Student: The target is deoxyribodipyrimidine photo-lyase from Vibrio, possibly a single domain of it: MKLVWLRRDLRAVDNAALNEALISGEPVCALFVATPQQWQQHDLAPIQADLIYRRLFALQEELSALNVPLLYREVATFADSVDAVQQVAVASGAKQVLANRDYELNEQKRDALAAERLQQHGIDWHSFDDKCVMAPGSV

The starting nanobody, numbered sequentially, is: QVQLQESGGGLVQAGGSLRLSCAASGSTISGYAMGWYRQAPGKQRELVAVIELDKTNYADSVKGRFTISRDNAKNTVYLQMDSLRPEDTAVYYCNAKHYFRPDEQYWGQGTQVTVSS

Predicted structure:
């Protein structure tokens, strides 16, 4: 079983990590980890939160057409996302976690921690350059 | 955890109008289907209206008279009640049901609406 950790790449089309996970024909699940409490604390506009949940609702249908369940978790902070990913990966029996690279410093540190913790459970971490020709948030 | 607080209930004459509000705290309502239910004395709680993203659904008994809406920026959901009838008399409850966590559901304490003839 392969677990695709979705962050800002909430799409079923032109998604490098998702495409790679689907190649083998093994079961695939997708995971999104939300931090709604942190969004409110850091002046994330309510419009942005609404866009995320609208995208997730549509994405669940798109992934269902690929036989990919969308798993959802909430944590208090950005840093706690690693704990959620580890817990889901272990509980689901995932052998690999795949993600598209984030290039911001804090996200790179988060992903490095995730890779380390997953390795301690015998779970491989794979990351991909997901070069979208359209800007993030474009329709 | 979401807390829901209803307001806007009261006594009104038949044919009148009321607007109920449900203020949410603890999390954004953007992740929730929001609804209004009502319970008259001696009856089971029944669905009045629900809003899921942009889609609305109403009980047949209130179609054309009641309008549910949401303002995610204010973390609030509303029920506009027009052409009120005595049979609309009930305690009205706000409900939040999470889109992606099916066991996660929250209720308000309720607000009394009384329609006199």
């Amino acid at each position: 079983m392969k677990l695709v950790w979705l962050r800002r790449d909430l799409r079923a089309v032109d998604n490098a990590a998702l495409n790679e996970a689907l190649i083998s024909g093994e079961p695939v699940c997708a995971l999104f980890v939300a931090t709604p409490q942190q969004w409110q604390q850091h002046d994330l506009a309510p419009i942005q939160a609404d866009l995320i949940y609208r995208r997730l609702f549509a994405l669940q249908e798109e992934l269902s057409a690929l036989n990919v369940p969308l798993l959802y978790r909430e944590v208090a902070t950005f840093a706690d996302s690693v704990d959620a990913v580890q817990q889901v990966a272990v509980a689901s029996g995932a052998k690999q976690v795949l993600a598209n690279r984030d290039y911001e410093l804090n996200e790179q540190k988060r992903d490095a921690l995730a890779a380390e913790r997953l390795q301690q459970h015998g779970i491989d971490w794979h990351s991909f350059d997901d070069k979208c020709v359209m800007a993030p948030g474009s329709v | 955890q979401v807390q829901l607080q209803e307001s806007g209930g009261g006594l009104v004459q038949a044919g009148g109008s009321l607007r109920l509000s449900c203020a949410a705290s603890g999390s954004t309502i953007s992740g929730y289907a929001m609804g209004w239910y009502r319970q008259a004395p001696g009856k089971q709680r029944e669905l009045v209206a629900v809003i899921e993203l942009d889609k609305t659904n109403y009980a047949d008994s209130v179609k054309g008279r009641f309008t549910i809406s949401r303002d995610n920026a204010k973390n609030t959901v509303y029920l506009q009640m027009d052409s009120l009838r005595p049979e609309d008399t009930a305690v009205y409850y706000c409900n939040a049901k999470h889109y992606f966590r099916p066991d996660e559901q929250y209720w308000g304490q309720g607000t009394q609406v009384t329609v006199s003839s």

Tutor: All structures and changes in binding here are predictions, not measurements.

Student: The first candidate carries S30G and D54G. In the nanobody, S30 in CDR1 rests on target A49 and Y53, and D54 in CDR2 forms a salt bridge with target R54. What happens?

Tutor: It comes out behind the starting design in the prediction. Both glycines only graze the target, so the lost packing and charge pairing probably cost something.

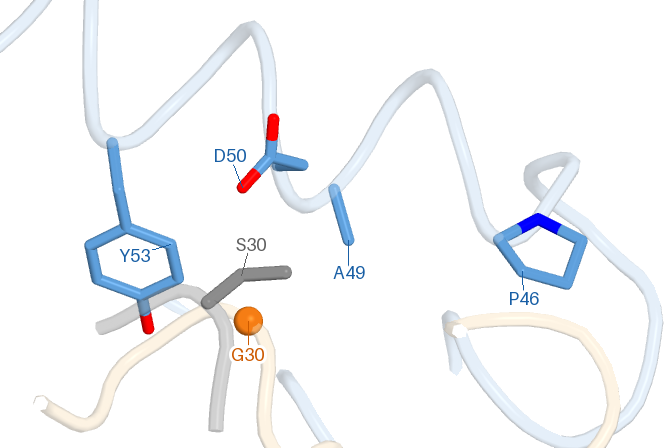
S30G beside target P46, A49, D50 and Y53, with the old side chain gray, the new one orange and target residues blue. In every panel, a dashed line is a polar contact in that particular model; the text counts only contacts that most of the models share.

Student: What about G31M, Y99I and F100I? G31 brushes target Y53. In CDR3, Y99 lies against target F57, and F100 against Y53, L56, F57, Q60 and Y72.

Tutor: The set is computed to be strongly unfavorable. No reliable pose emerges, so there are no new contacts to interpret. Branched isoleucine may fit that hydrophobic patch poorly, or methionine may crowd position 31.

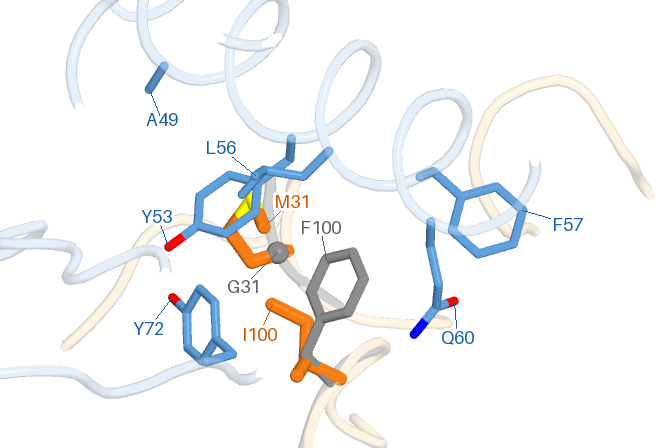
F100I and G31M overlaid on the earlier pose, near target Y53, L56, F57 and Y72.

Student: And S27G, T28A and G31V, all in CDR1? S27 and T28 skim target P36 and Q40, while T28 and G31 skim Y53.

Tutor: This candidate falls far behind in the prediction, with no dependable placement. Such light contacts don't explain that, though the loop's shape may depend on these residues.

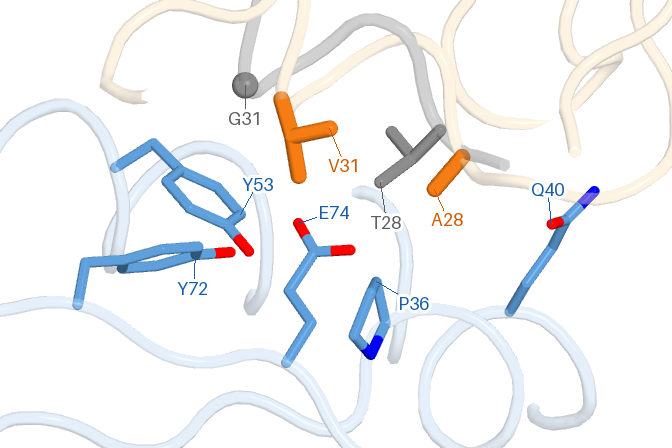
G31V and T28A near target P36, Q40 and Y53.

Student: Take S27T, S30N and F100N. S27 is peripheral, S30 meets target A49 and Y53, and F100 covers the patch around target L56.

Tutor: They are computed to be very unfavorable, and the pose is uncertain. A polar amide plausibly suits that greasy patch badly, but the serine mutations could contribute.

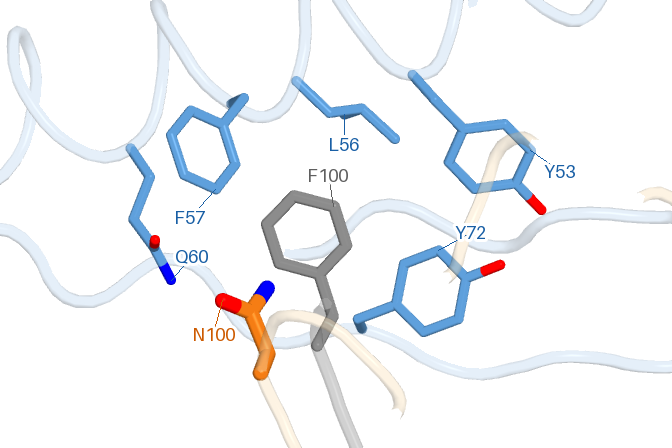
F100N overlaid on the earlier pose, among target Y53, L56, F57, Q60 and Y72.

Student: How do D54Q and R101N fare? D54 pairs with target R54, while R101 in CDR3 leans on target Y72 and E74 and forms a salt bridge with the latter.

Tutor: The pair comes out behind in the prediction. Q54 hardly reaches target R54, and N101 hardly reaches Y72. Neutral amides give up both salt bridges with little in return, which likely explains it.

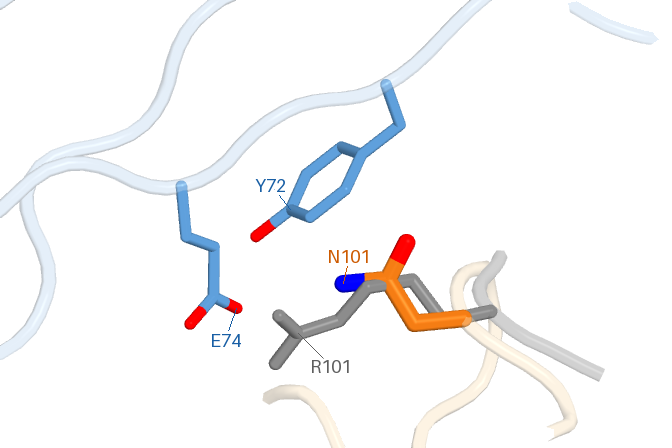
R101N beside target Y72 and E74.

Student: Next are S30H, L53V and F100Y. S30 touches target A49 and Y53, L53 in CDR2 lies on target R54 and F57, and F100 fills its patch.

Tutor: The prediction puts this far behind, without a trustworthy pose. Histidine adds bulk, valine shortens reach and tyrosine brings a hydroxyl to a hydrophobic site; any could be responsible.

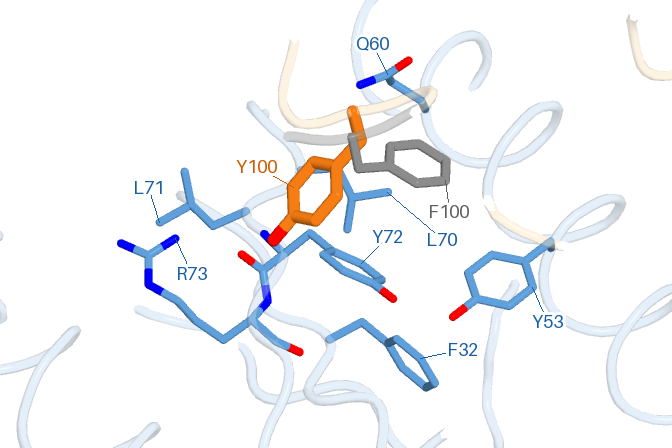
F100Y overlaid on the earlier pose, near target Y53, Q60, L70 and Y72.

Student: Suppose we take S27Y and F100W, replacing the serine near target P36 and Q40 and the phenylalanine against L56 and its neighbors?

Tutor: That is computed to be highly unfavorable. The complex cannot be modelled with confidence, so crowding by either larger ring is only a guess.

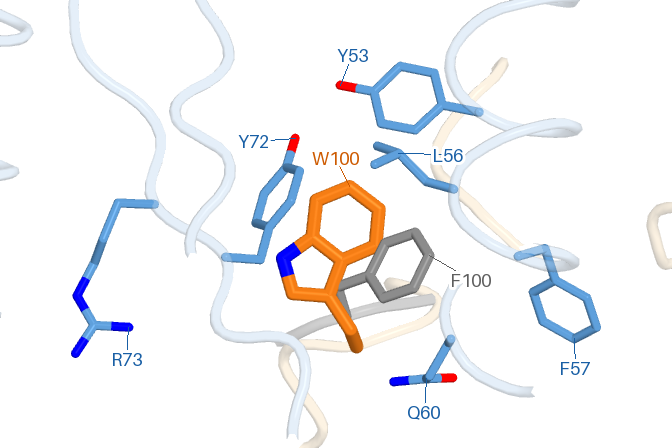
F100W overlaid on the earlier pose, near target Y53, L56, F57 and Y72.

Student: What of E52F and Y99F? E52 in CDR2 just reaches target F57, and Y99 rests against it.

Tutor: They come out behind in the prediction. Both new rings contact F57, and nanobody framework R70 gains a salt bridge to target D50, though it also nears positive R54. Meanwhile F100 loses F57, and nanobody A73 loses target P46. The rings may displace useful packing.

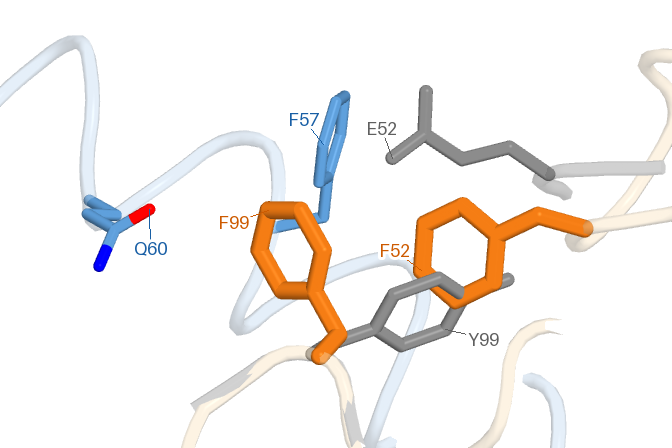
Y99F and E52F beside target F57 and Q60.

Student: Consider Y99R and F100L. Y99 sits on target F57, and F100 on Y53, L56, F57, Q60 and Y72.

Tutor: This pair is computed to be favorable and becomes the best design so far. R99 keeps F57 and hydrogen-bonds to target Q60, while L100 retains every partner but Y53. Nanobody T28 now packs against target P36 and Y53, and S27 hydrogen-bonds to target E74, although A73 leaves P46. Smaller, still hydrophobic leucine may let the loops settle better, but neither mutation can be credited alone.

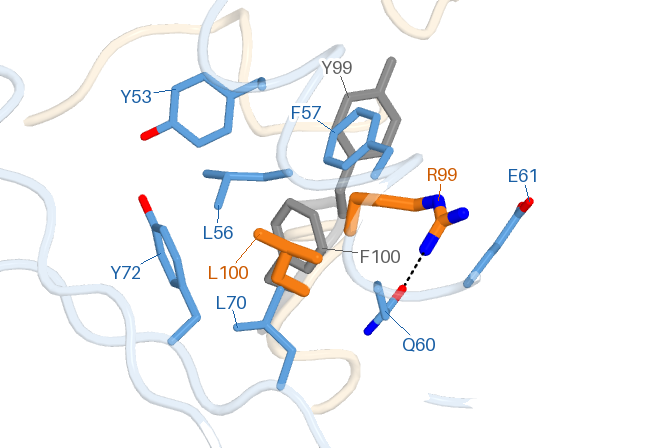
F100L and Y99R near target L56, F57, Q60 and Y72.

Student: Building on that, what about Y32K and L100M? Y32 in CDR1 grazes target E74, and L100 meets L56, F57, Q60 and Y72.

Tutor: In the prediction it lands behind the best design so far. K32 finds no stable partner, M100 trades target L56 and Q60 for L70, and T28 loses target Y53. Flexible methionine may fill the patch less snugly.

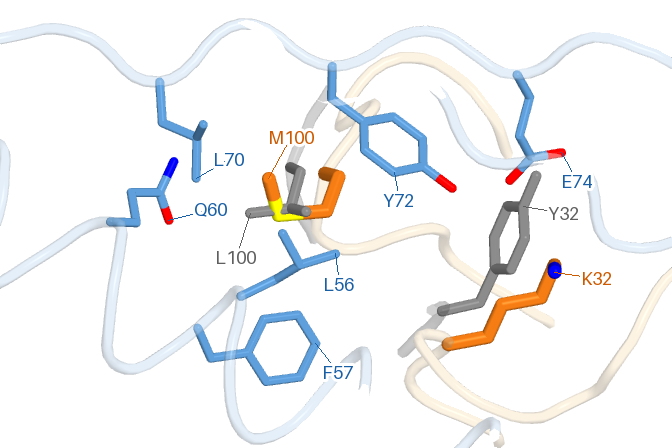
L100M and Y32K near target L56, F57, L70, Y72 and E74.

Student: And G26I, E52R and R101L? G26 in CDR1 brushes target Q37 and E74, E52 now lies against F57, and R101 lies against target Y72 and R73, close to the latter's positive charge.

Tutor: The trio comes out ahead in the prediction and is carried forward. L101 keeps Y72 without the like-charge repulsion, a plausible benefit. I26 and R52 make no lasting target contact, so any contribution is probably indirect. L100 gains target Y53 as T28 loses it, and S27 swaps its E74 bond for a backbone hydrogen bond to target Q40.

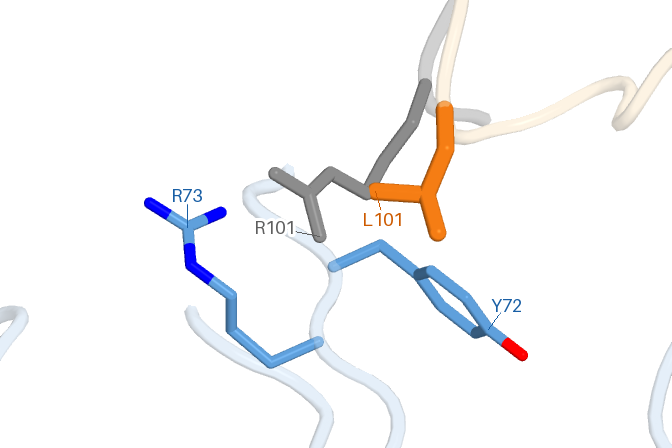
R101L beside target Y72 and R73.

Student: From there, how about S30E, L53Q and R99K? S30 contacts target A49, D50 and Y53, hydrogen-bonding to D50. L53 covers target D50, R54 and F57, and R99 rests on F57.

Tutor: These are computed to be strongly unfavorable. K99 keeps F57, but Q53 loses D50. E30 retains its neighbors without the hydrogen bond, and nanobody N72 also loses its bond to D50. Putting glutamate beside that aspartate probably causes repulsion.

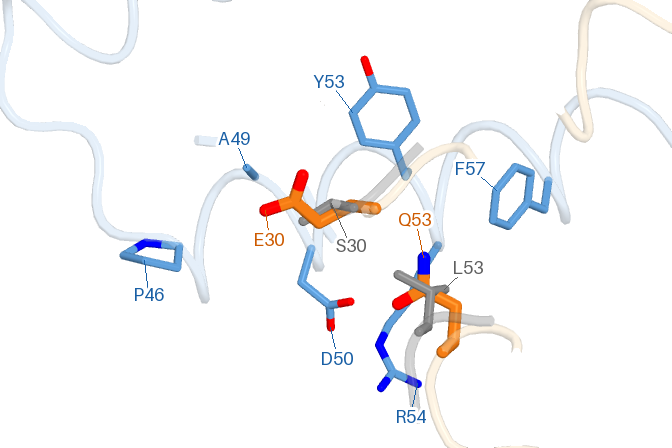
S30E and L53Q near target A49, D50, Y53, R54 and F57.

Student: What happens with H98K, R99Y and L100F? H98 in CDR3 packs against target Y72 and hydrogen-bonds to E74, R99 touches F57, and L100 touches Y53, L56, F57 and Y72.

Tutor: They end up behind in the prediction. F100 keeps those partners and Y99 adds target Y53. K98 forms a salt bridge with E74 but abandons Y72, and T28 leaves target P36. The new charge pair may not repay the lost packing.

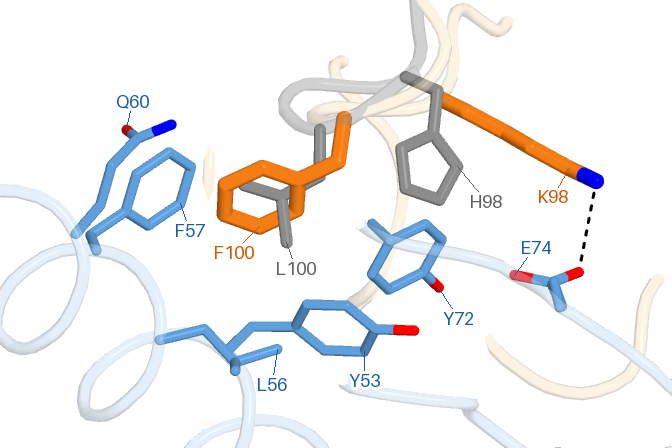
L100F and H98K near target Y53, L56, F57, Y72 and E74.

Student: What about S30G with L100F? S30 holds its hydrogen bond to target D50, and L100 spans target Y53 to Y72.

Tutor: The combination is computed to be unfavorable. G30 makes only faint contacts, F100 misses Y53, S27 loses target P36 and Q40, and L53 loses D50. T28 gains target W39 and Y53, but nanobody E104 approaches the like-charged target E74. Losing serine's anchor may contribute, though phenylalanine's share can't be separated.

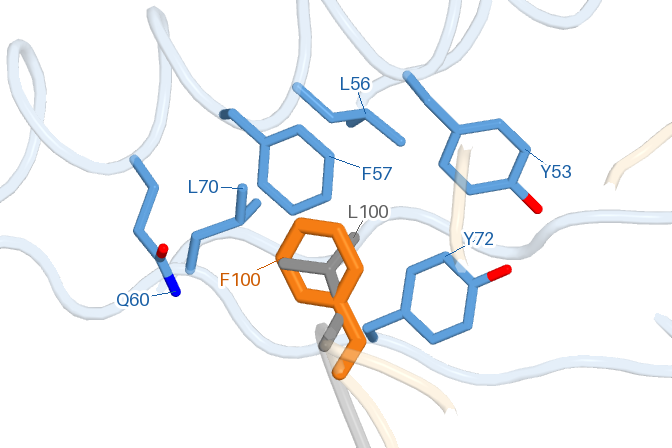
L100F near target Y53, L56, F57 and Y72.

Student: And L53P with R99L, where L53 lies across target D50, R54 and F57, and R99 against F57?

Tutor: That comes out far behind in the prediction. Both keep their partners, and P53 adds a backbone hydrogen bond to target R54. However, nanobody D54 loses its salt bridge and S27 its bond to target Q40. Rigid proline may reshape CDR2.

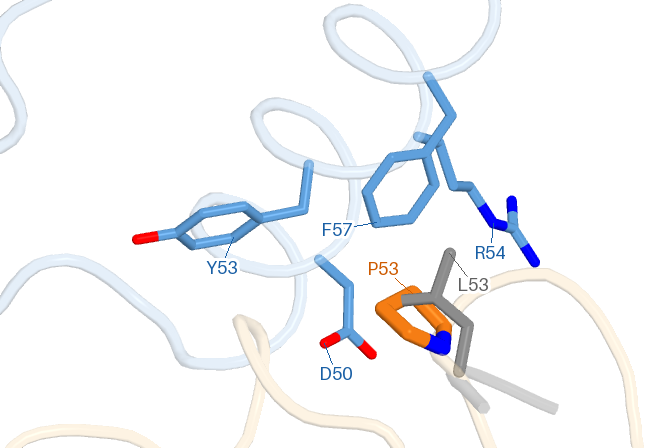
L53P beside target D50, Y53, R54 and F57.

Student: Which design is best overall?

Tutor: The one combining G26I, E52R, Y99R, F100L and R101L, which comes out far ahead of the start in the prediction, with a confidently modelled interface: QVQLQESGGGLVQAGGSLRLSCAASISTISGYAMGWYRQAPGKQRELVAVIRLDKTNYADSVKGRFTISRDNAKNTVYLQMDSLRPEDTAVYYCNAKHRLLPDEQYWGQGTQVTVSS

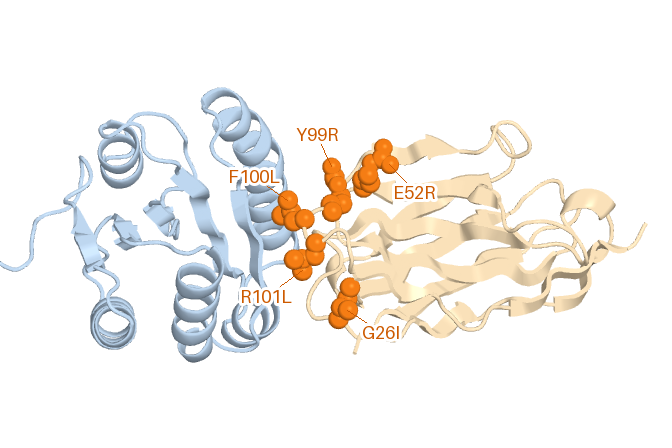
The final complex, with the target pale blue, the nanobody pale orange and the changed side chains as orange spheres.

Student: So what does this target want from a binder?

Tutor: The predictions favor compact hydrophobic packing flanked by polar anchors, though mutations always come in groups, so individual preferences are inferred. Nanobody L100 covers target Y53, L56, F57 and Y72, supported by L101 on Y72 and by L53 and R99 on F57. Nanobody H98 suits the target's strand, joining Y72 packing to an E74 hydrogen bond.

On the helical side, target D50 takes hydrogen bonds from nanobody S30 and N72 and a salt bridge from R70, while target R54 pairs with nanobody D54. Small polar S27 and T28 sit against target P36.

The predictions argue against stripping those anchors, placing an acid at 30 or proline at 53, putting a polar or oversized side chain at 100, or leaving positive charge beside target R73.